# Lab Notebook: A Two-Helix Minibinder Against a DUF2190 Domain-Containing Protein

The target was a DUF2190 domain-containing protein from Alphaproteobacteria.

Target sequence: MPAIQSTYAAQHARWVEGLVLTTEPNVIVTRIAEDAEGVGFGKVCVQGDADNTITDSEPSKKFEGIAVLDATQPNGTYERYASVAVLKKGVVAVQASVAVAKGDAVYFVPATGVLTNVSTNNTLIPNAQWDTSTSGAGLAALRLA

Starting binder sequence: GRRLTEKERQEDRLVEQYMRDLAAFYRRRAAAGELTPRDAEAYRRKMAAAQQLLEQRRRAEQQ

Every structure and every outcome below was computed with a structure prediction model; nothing was measured at the bench.

## Helix 2 by the acidic loop, helix 1 by the strands

The first mutant carried the swap A42K, on the binder's helix 2. Predicted binding was improved, and K42 was carried forward. A42 had made no steady contact with the target. K42 formed salt bridges with the target's E34 and D35 and an H-bond to its T55. The likely reason is charge: a positive side chain now faced two acidic residues.

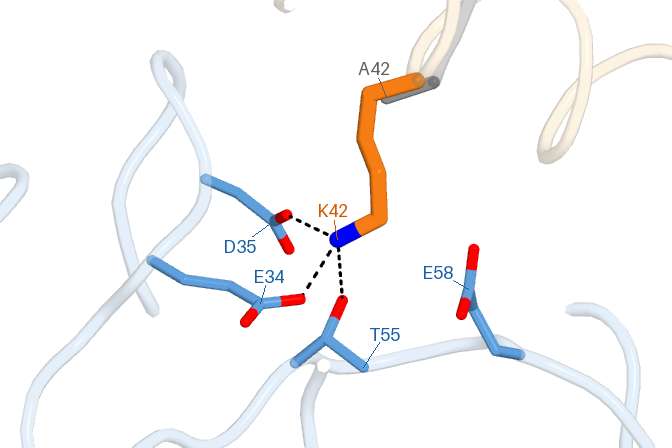
Close-up of A42K, with the old side chain in gray, the new one in orange and the target's E34, D35, T55 and E58 in blue. Only one of the repeated predictions is pictured each time, with dashes for its possible hydrogen bonds; a bond that most other predictions lack is treated as absent in the text.

Next came E11W, on helix 1. Predicted binding was far weaker, so E11 stayed. In the best design so far, E11 H-bonded to the target's T116 and N122 and packed against T116 and V118. W11 packed instead on the target's Q95, S97, V114 and A137. Elsewhere, the binder's K7 lost its packing on V98 and its H-bond to the backbone of A99, and Y18 lost its H-bond to S57. A large, mostly nonpolar ring probably could not stand in for the acid's polar contacts.

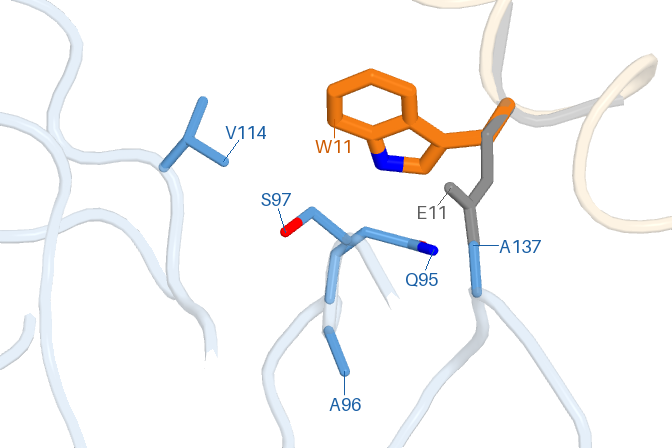
Close-up of E11W, with the old binder laid onto the new pose and the target's Q95, A96, S97, V114 and A137 drawn.

The third mutant returned to position 42 with K42S. Predicted binding was reduced, and K42 was kept. The lysine's salt bridges to E34 and D35 and its H-bond to T55 disappeared, leaving S42 with only marginal contact with the target's D35 and E58. The binder's L53 gained some packing on N121, which evidently did not compensate. Serine is short and uncharged, so it presumably could not serve the acidic patch as lysine had.

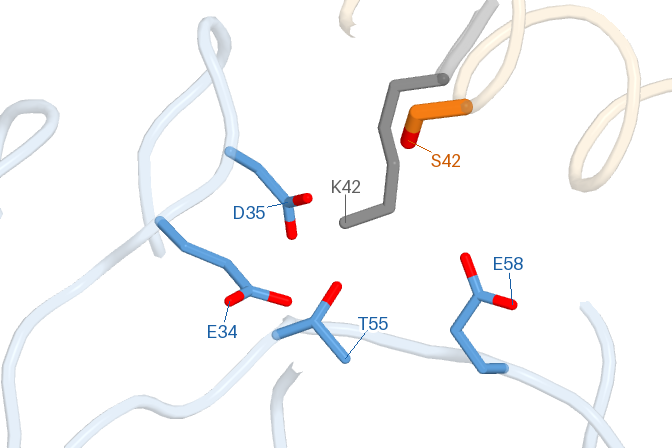
Close-up of K42S, with the target's E34, D35, T55 and E58 drawn.

## Along helix 2 to V109, and the A36–E37 corner

A49Q, further along helix 2, left predicted binding about unchanged, and A49 was retained. The alanine had packed on the target's P59; Q49 packed on both P59 and A111. Around it, the binder's Y18 exchanged its H-bond to S57 for H-bonds to D56 and the backbone of A111, K46 picked up packing on D56, and Q10 lost its packing on V98. These gains and losses may have roughly cancelled.

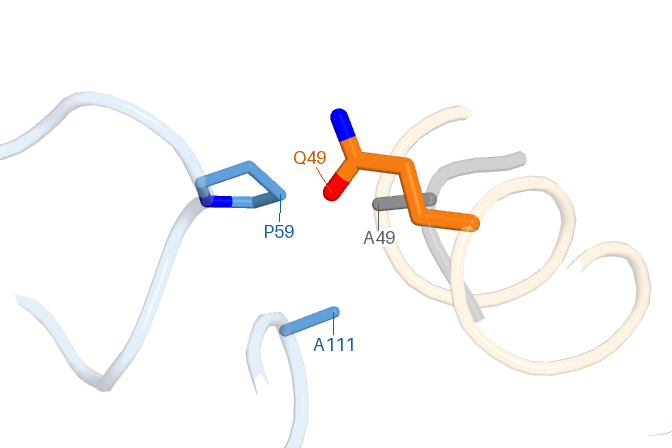
Close-up of A49Q, with the target's P59 and A111 drawn.

With L53M, predicted binding was again about the same, and L53 stayed in place. The leucine, near the end of helix 2, had only grazed the target's V109, A111 and N121. M53 packed more definitely on V109 but no longer reached the other two. One flexible nonpolar side chain had replaced another of similar size, which fits the flat result.

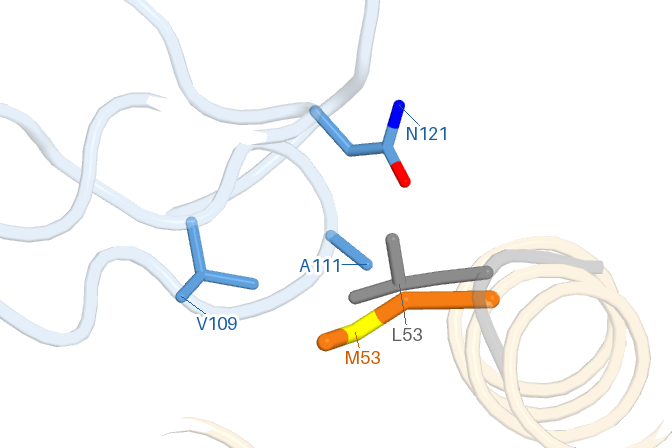
Close-up of L53M, with the target's V109, A111 and N121 drawn.

On helix 1, F25Y made predicted binding weaker, and F25 was kept. Y25 still packed on the target's A36 and E37, as the phenylalanine had, and even added an H-bond to the backbone of A36. The binder's R29, however, lost its packing on A36. The contacts at position 25 itself do not explain the drop; at most, the added hydroxyl may have disturbed its surroundings.

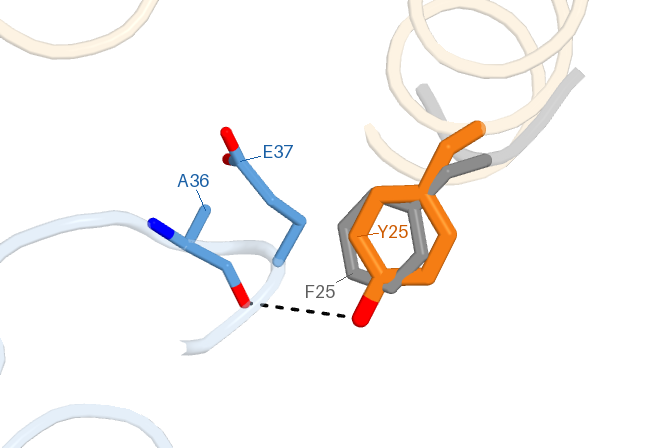
Close-up of F25Y, with the target's A36 and E37 drawn.

## The charged positions E11 and K46

E11K reversed the charge at position 11. Predicted binding was far weaker, and E11 remained. The model settled on no reliable placement for this mutant, so there were no new contacts to read. What stood to be lost was clear: the glutamate's H-bonds to the target's T116 and N122 and its packing on T116 and V118. Lysine, with the opposite charge, was probably a poor substitute in that role.

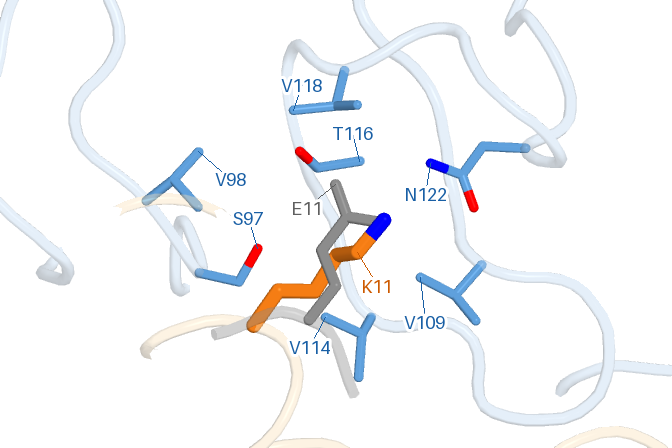
Close-up of E11K, with the target's S97, V98, V109, V114, T116, V118 and N122 drawn.

K46E made the opposite reversal on helix 2. Here too predicted binding was greatly reduced, and K46 was kept. The lysine had formed salt bridges with three acidic target residues, D35, E37 and D56. No dependable pose emerged for E46, but a negative side chain placed among those acids would be expected to meet repulsion.

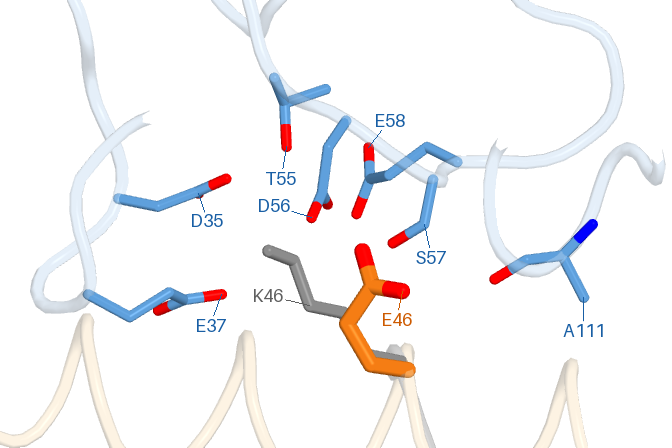
Close-up of K46E, with the variant laid onto the earlier design's pose and the target's D35, E37, T55, D56, S57, E58 and A111 drawn.

## The far end of helix 2, and E11 across from T116

A60E sat close to the binder's C-terminus. Predicted binding was much stronger, and E60 joined K42 in the best design so far. A60 had made no steady contact, whereas E60 H-bonded to the target's N121. The binder's R57, itself unchanged, gained an H-bond to the same asparagine. A longer, polar side chain could plausibly reach a polar residue that alanine could not, though the size of the gain seems large for the few contacts added.

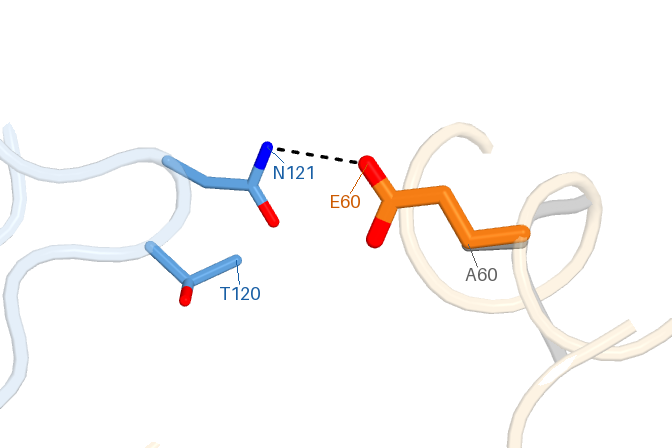
Close-up of A60E, with the target's T120 and N121 drawn.

E11D kept the negative charge at position 11 but shortened the side chain. Predicted binding was far weaker nonetheless, and E11 stayed. The glutamate had H-bonded to the target's T116 and N122 and packed on V109, T116 and V118. D11 kept only the packing on V109. Charge alone was apparently not enough; the shorter side chain probably fell short of its partners.

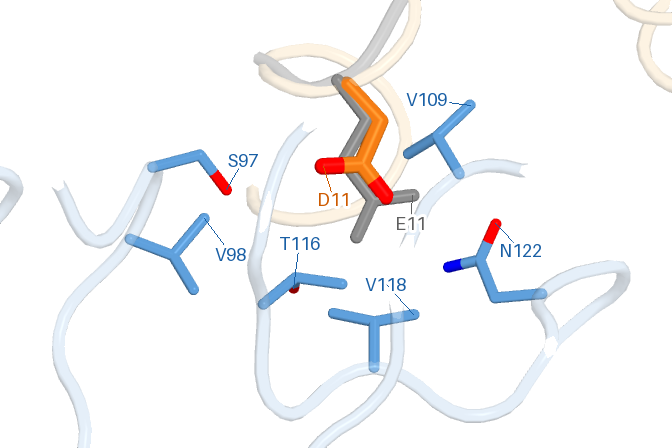
Close-up of E11D, with the target's S97, V98, V109, T116, V118 and N122 drawn.

The swap L53Y improved predicted binding, and Y53 was carried forward with K42 and E60. Where L53 had made only slight contact with the target's V109 and N121, Y53 packed on V109, P110 and N121 and H-bonded to N122. The binder's R57 gained an H-bond to the backbone of T120, while K42 gave up a salt bridge with E58. Tyrosine's larger, aromatic and partly polar side chain likely suited this mix of nonpolar and polar neighbors.

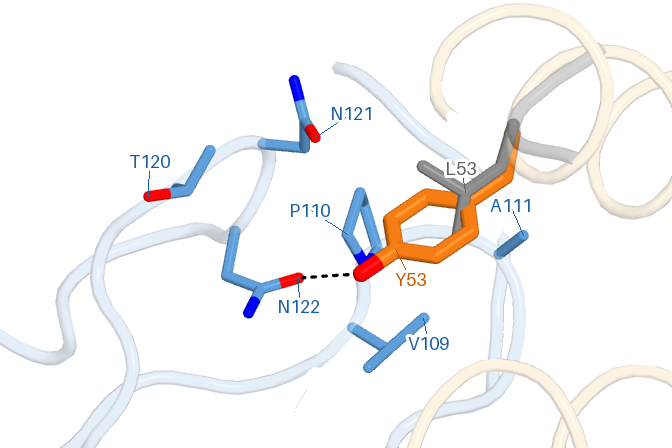
Close-up of L53Y, with the target's V109, P110, A111, T120, N121 and N122 drawn.

## The helix 1 core and its charged neighbor, K46

L14W left predicted binding about the same, and L14 was kept. The leucine packed on the target's S97 and V114. W14 held both contacts, added packing on Q95 and H-bonded to the backbone of S97. Against that, the binder's E11 lost its H-bond to N122 and its packing on V109, and R45 lost its salt bridge with D49. The larger ring perhaps gained locally what it cost its neighbors.

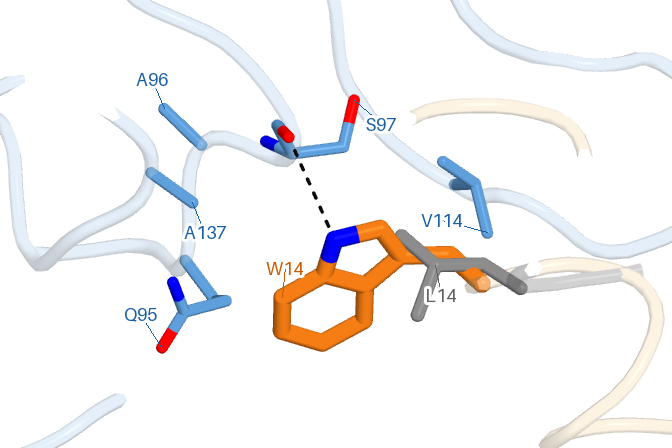
Close-up of L14W, with the target's Q95, A96, S97, V114 and A137 drawn.

Position 46 was next, with K46P. Predicted binding was far weaker, and K46 remained. The model gave no trustworthy pose for P46. Proline has no charge to offer the target's D35, E37 and D56, and it fits poorly within a helix, so either effect could have contributed.

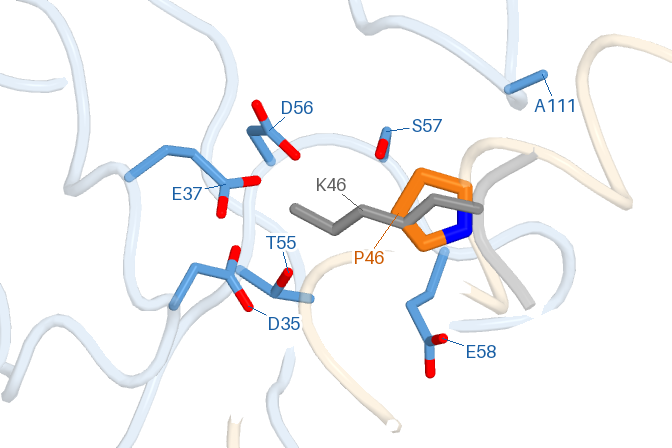
Close-up of K46P, with the variant laid onto the earlier design's pose and the target's D35, E37, T55, D56, S57, E58 and A111 drawn.

L14N put a polar side chain in the leucine's place. Predicted binding was again far weaker, and L14 was retained. The binder was now placed differently on the target: N14 packed on I32 and H-bonded to S83 and to the backbone of Y81, far from the old partners S97 and V114. Losing a nonpolar anchor may have favored the change of pose.

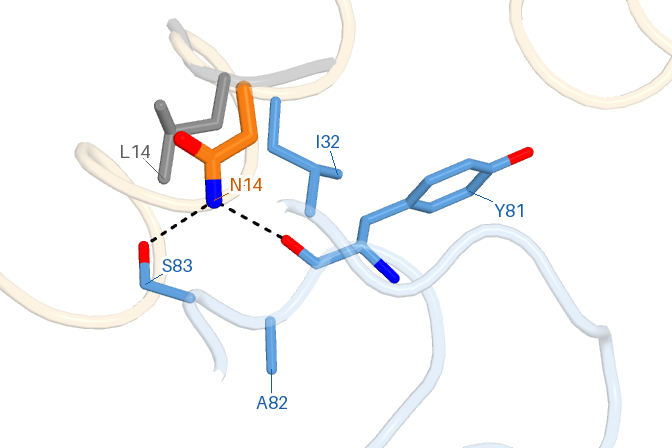
Close-up of L14N, with the old binder laid onto the new pose and the target's I32, Y81, A82 and S83 drawn.

K46R preserved the positive charge, yet predicted binding was weaker, and K46 was kept. R46 held the salt bridges with the target's E37 and D56 and gained an H-bond to S57, but lost the one with D35. Nearby, the binder's Y26 lost its packing on E37 and R45 its salt bridge with D49, while E8 gained an H-bond to T120. The bulkier arginine may have fitted less well among these residues.

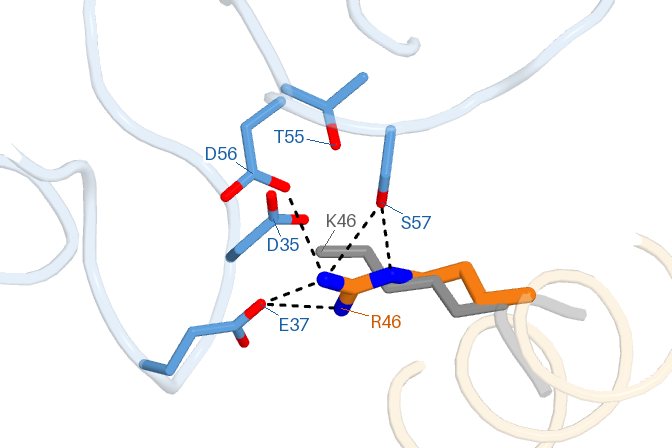
Close-up of K46R, with the target's D35, E37, T55, D56 and S57 drawn.

Y18F removed a hydroxyl from helix 1. Predicted binding was about unchanged, and Y18 stayed. The tyrosine had H-bonded to the target's S57 and packed on T112; F18 packed on both. The binder's K46 took up an H-bond to S57, which may have offset the lost one.

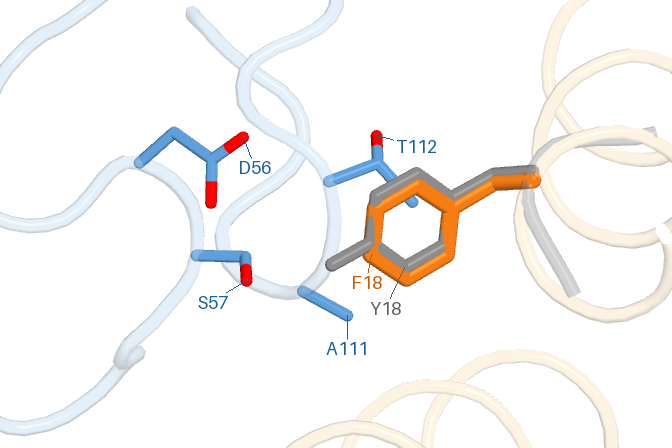
Close-up of Y18F, with the target's D56, S57, A111 and T112 drawn.

## Position 42 beside E34 and D35

K42A restored the starting residue, now with E60 and Y53 present. Predicted binding was reduced, and K42 was kept. The salt bridges to the target's E34 and D35 and the H-bond to T55 vanished, and A42 made no steady contact. The binder's R57 also lost its H-bond to the backbone of T120. Removing the positive charge probably accounted for at least part of the drop.

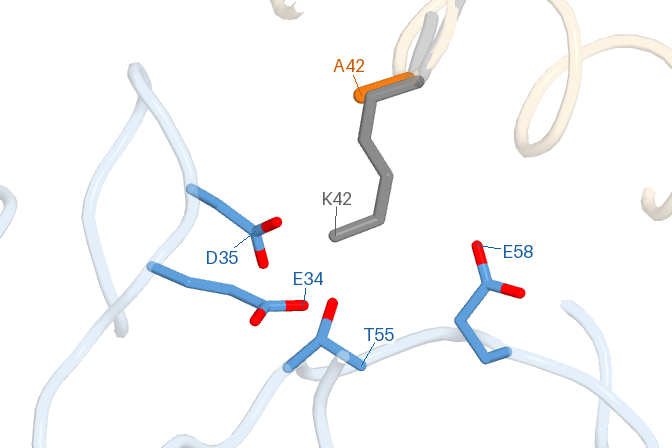
Close-up of K42A, with the target's E34, D35, T55 and E58 drawn.

K42D placed a negative charge at the same position. Predicted binding was far weaker, and K42 held its place. No reliable pose was found for D42, so its contacts could not be read, but repulsion from E34 and D35 was the expected problem.

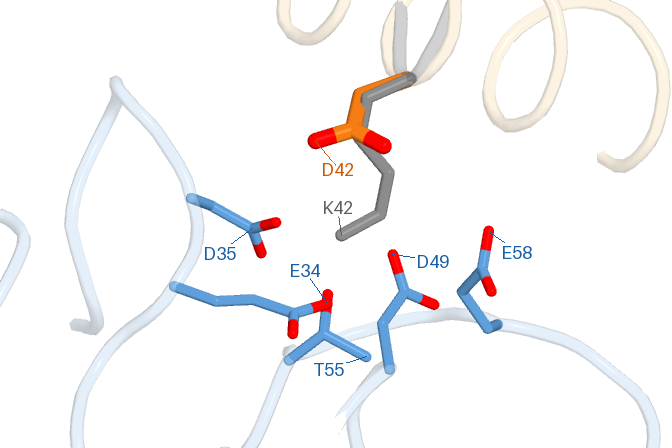
Close-up of K42D, with the variant laid onto the earlier design's pose and the target's E34, D35, D49, T55 and E58 drawn.

## The best design

The overall best design carried A42K, A60E and L53Y, and its predicted binding was far stronger than the starting design's.

Final binder sequence: GRRLTEKERQEDRLVEQYMRDLAAFYRRRAAAGELTPRDAEKYRRKMAAAQQYLEQRRREEQQ

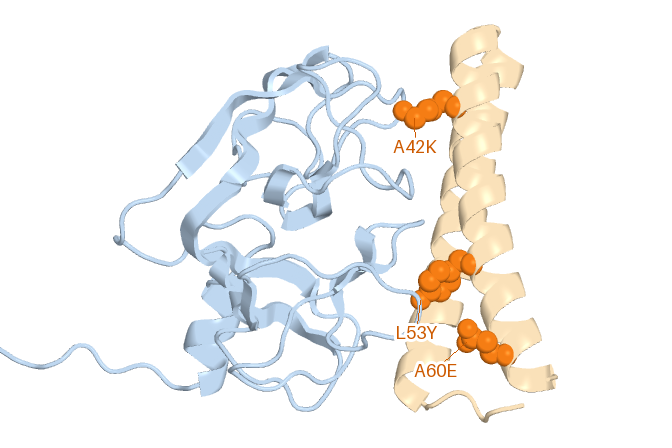
The whole final complex, with the target in pale blue, the binder in pale orange and the side chains that differ from the start as orange spheres.

## What this target wanted from a binder

The predictions favored lysine on helix 2 where the target was acidic. K42 faced E34 and D35, and K46 faced D35, E37 and D56. Negative residues were strongly disfavored at both positions; at 46, even arginine was weaker.

On helix 1, position 11 called for glutamate, with both its charge and its length, to serve T116 and N122. Position 14 called for a nonpolar side chain against S97 and V114: leucine and tryptophan were about equal, while asparagine was to be avoided. F25 was preferred over tyrosine beside A36 and E37, for reasons the contacts left unclear.

Toward the end of helix 2, tyrosine at 53 suited V109, P110, N121 and N122 better than leucine, though whether its ring or its hydroxyl mattered more was not separated. Glutamate at 60 was favored near N121, but only alanine was compared with it. Positions 18 and 49 were tolerant of the single swap tried at each.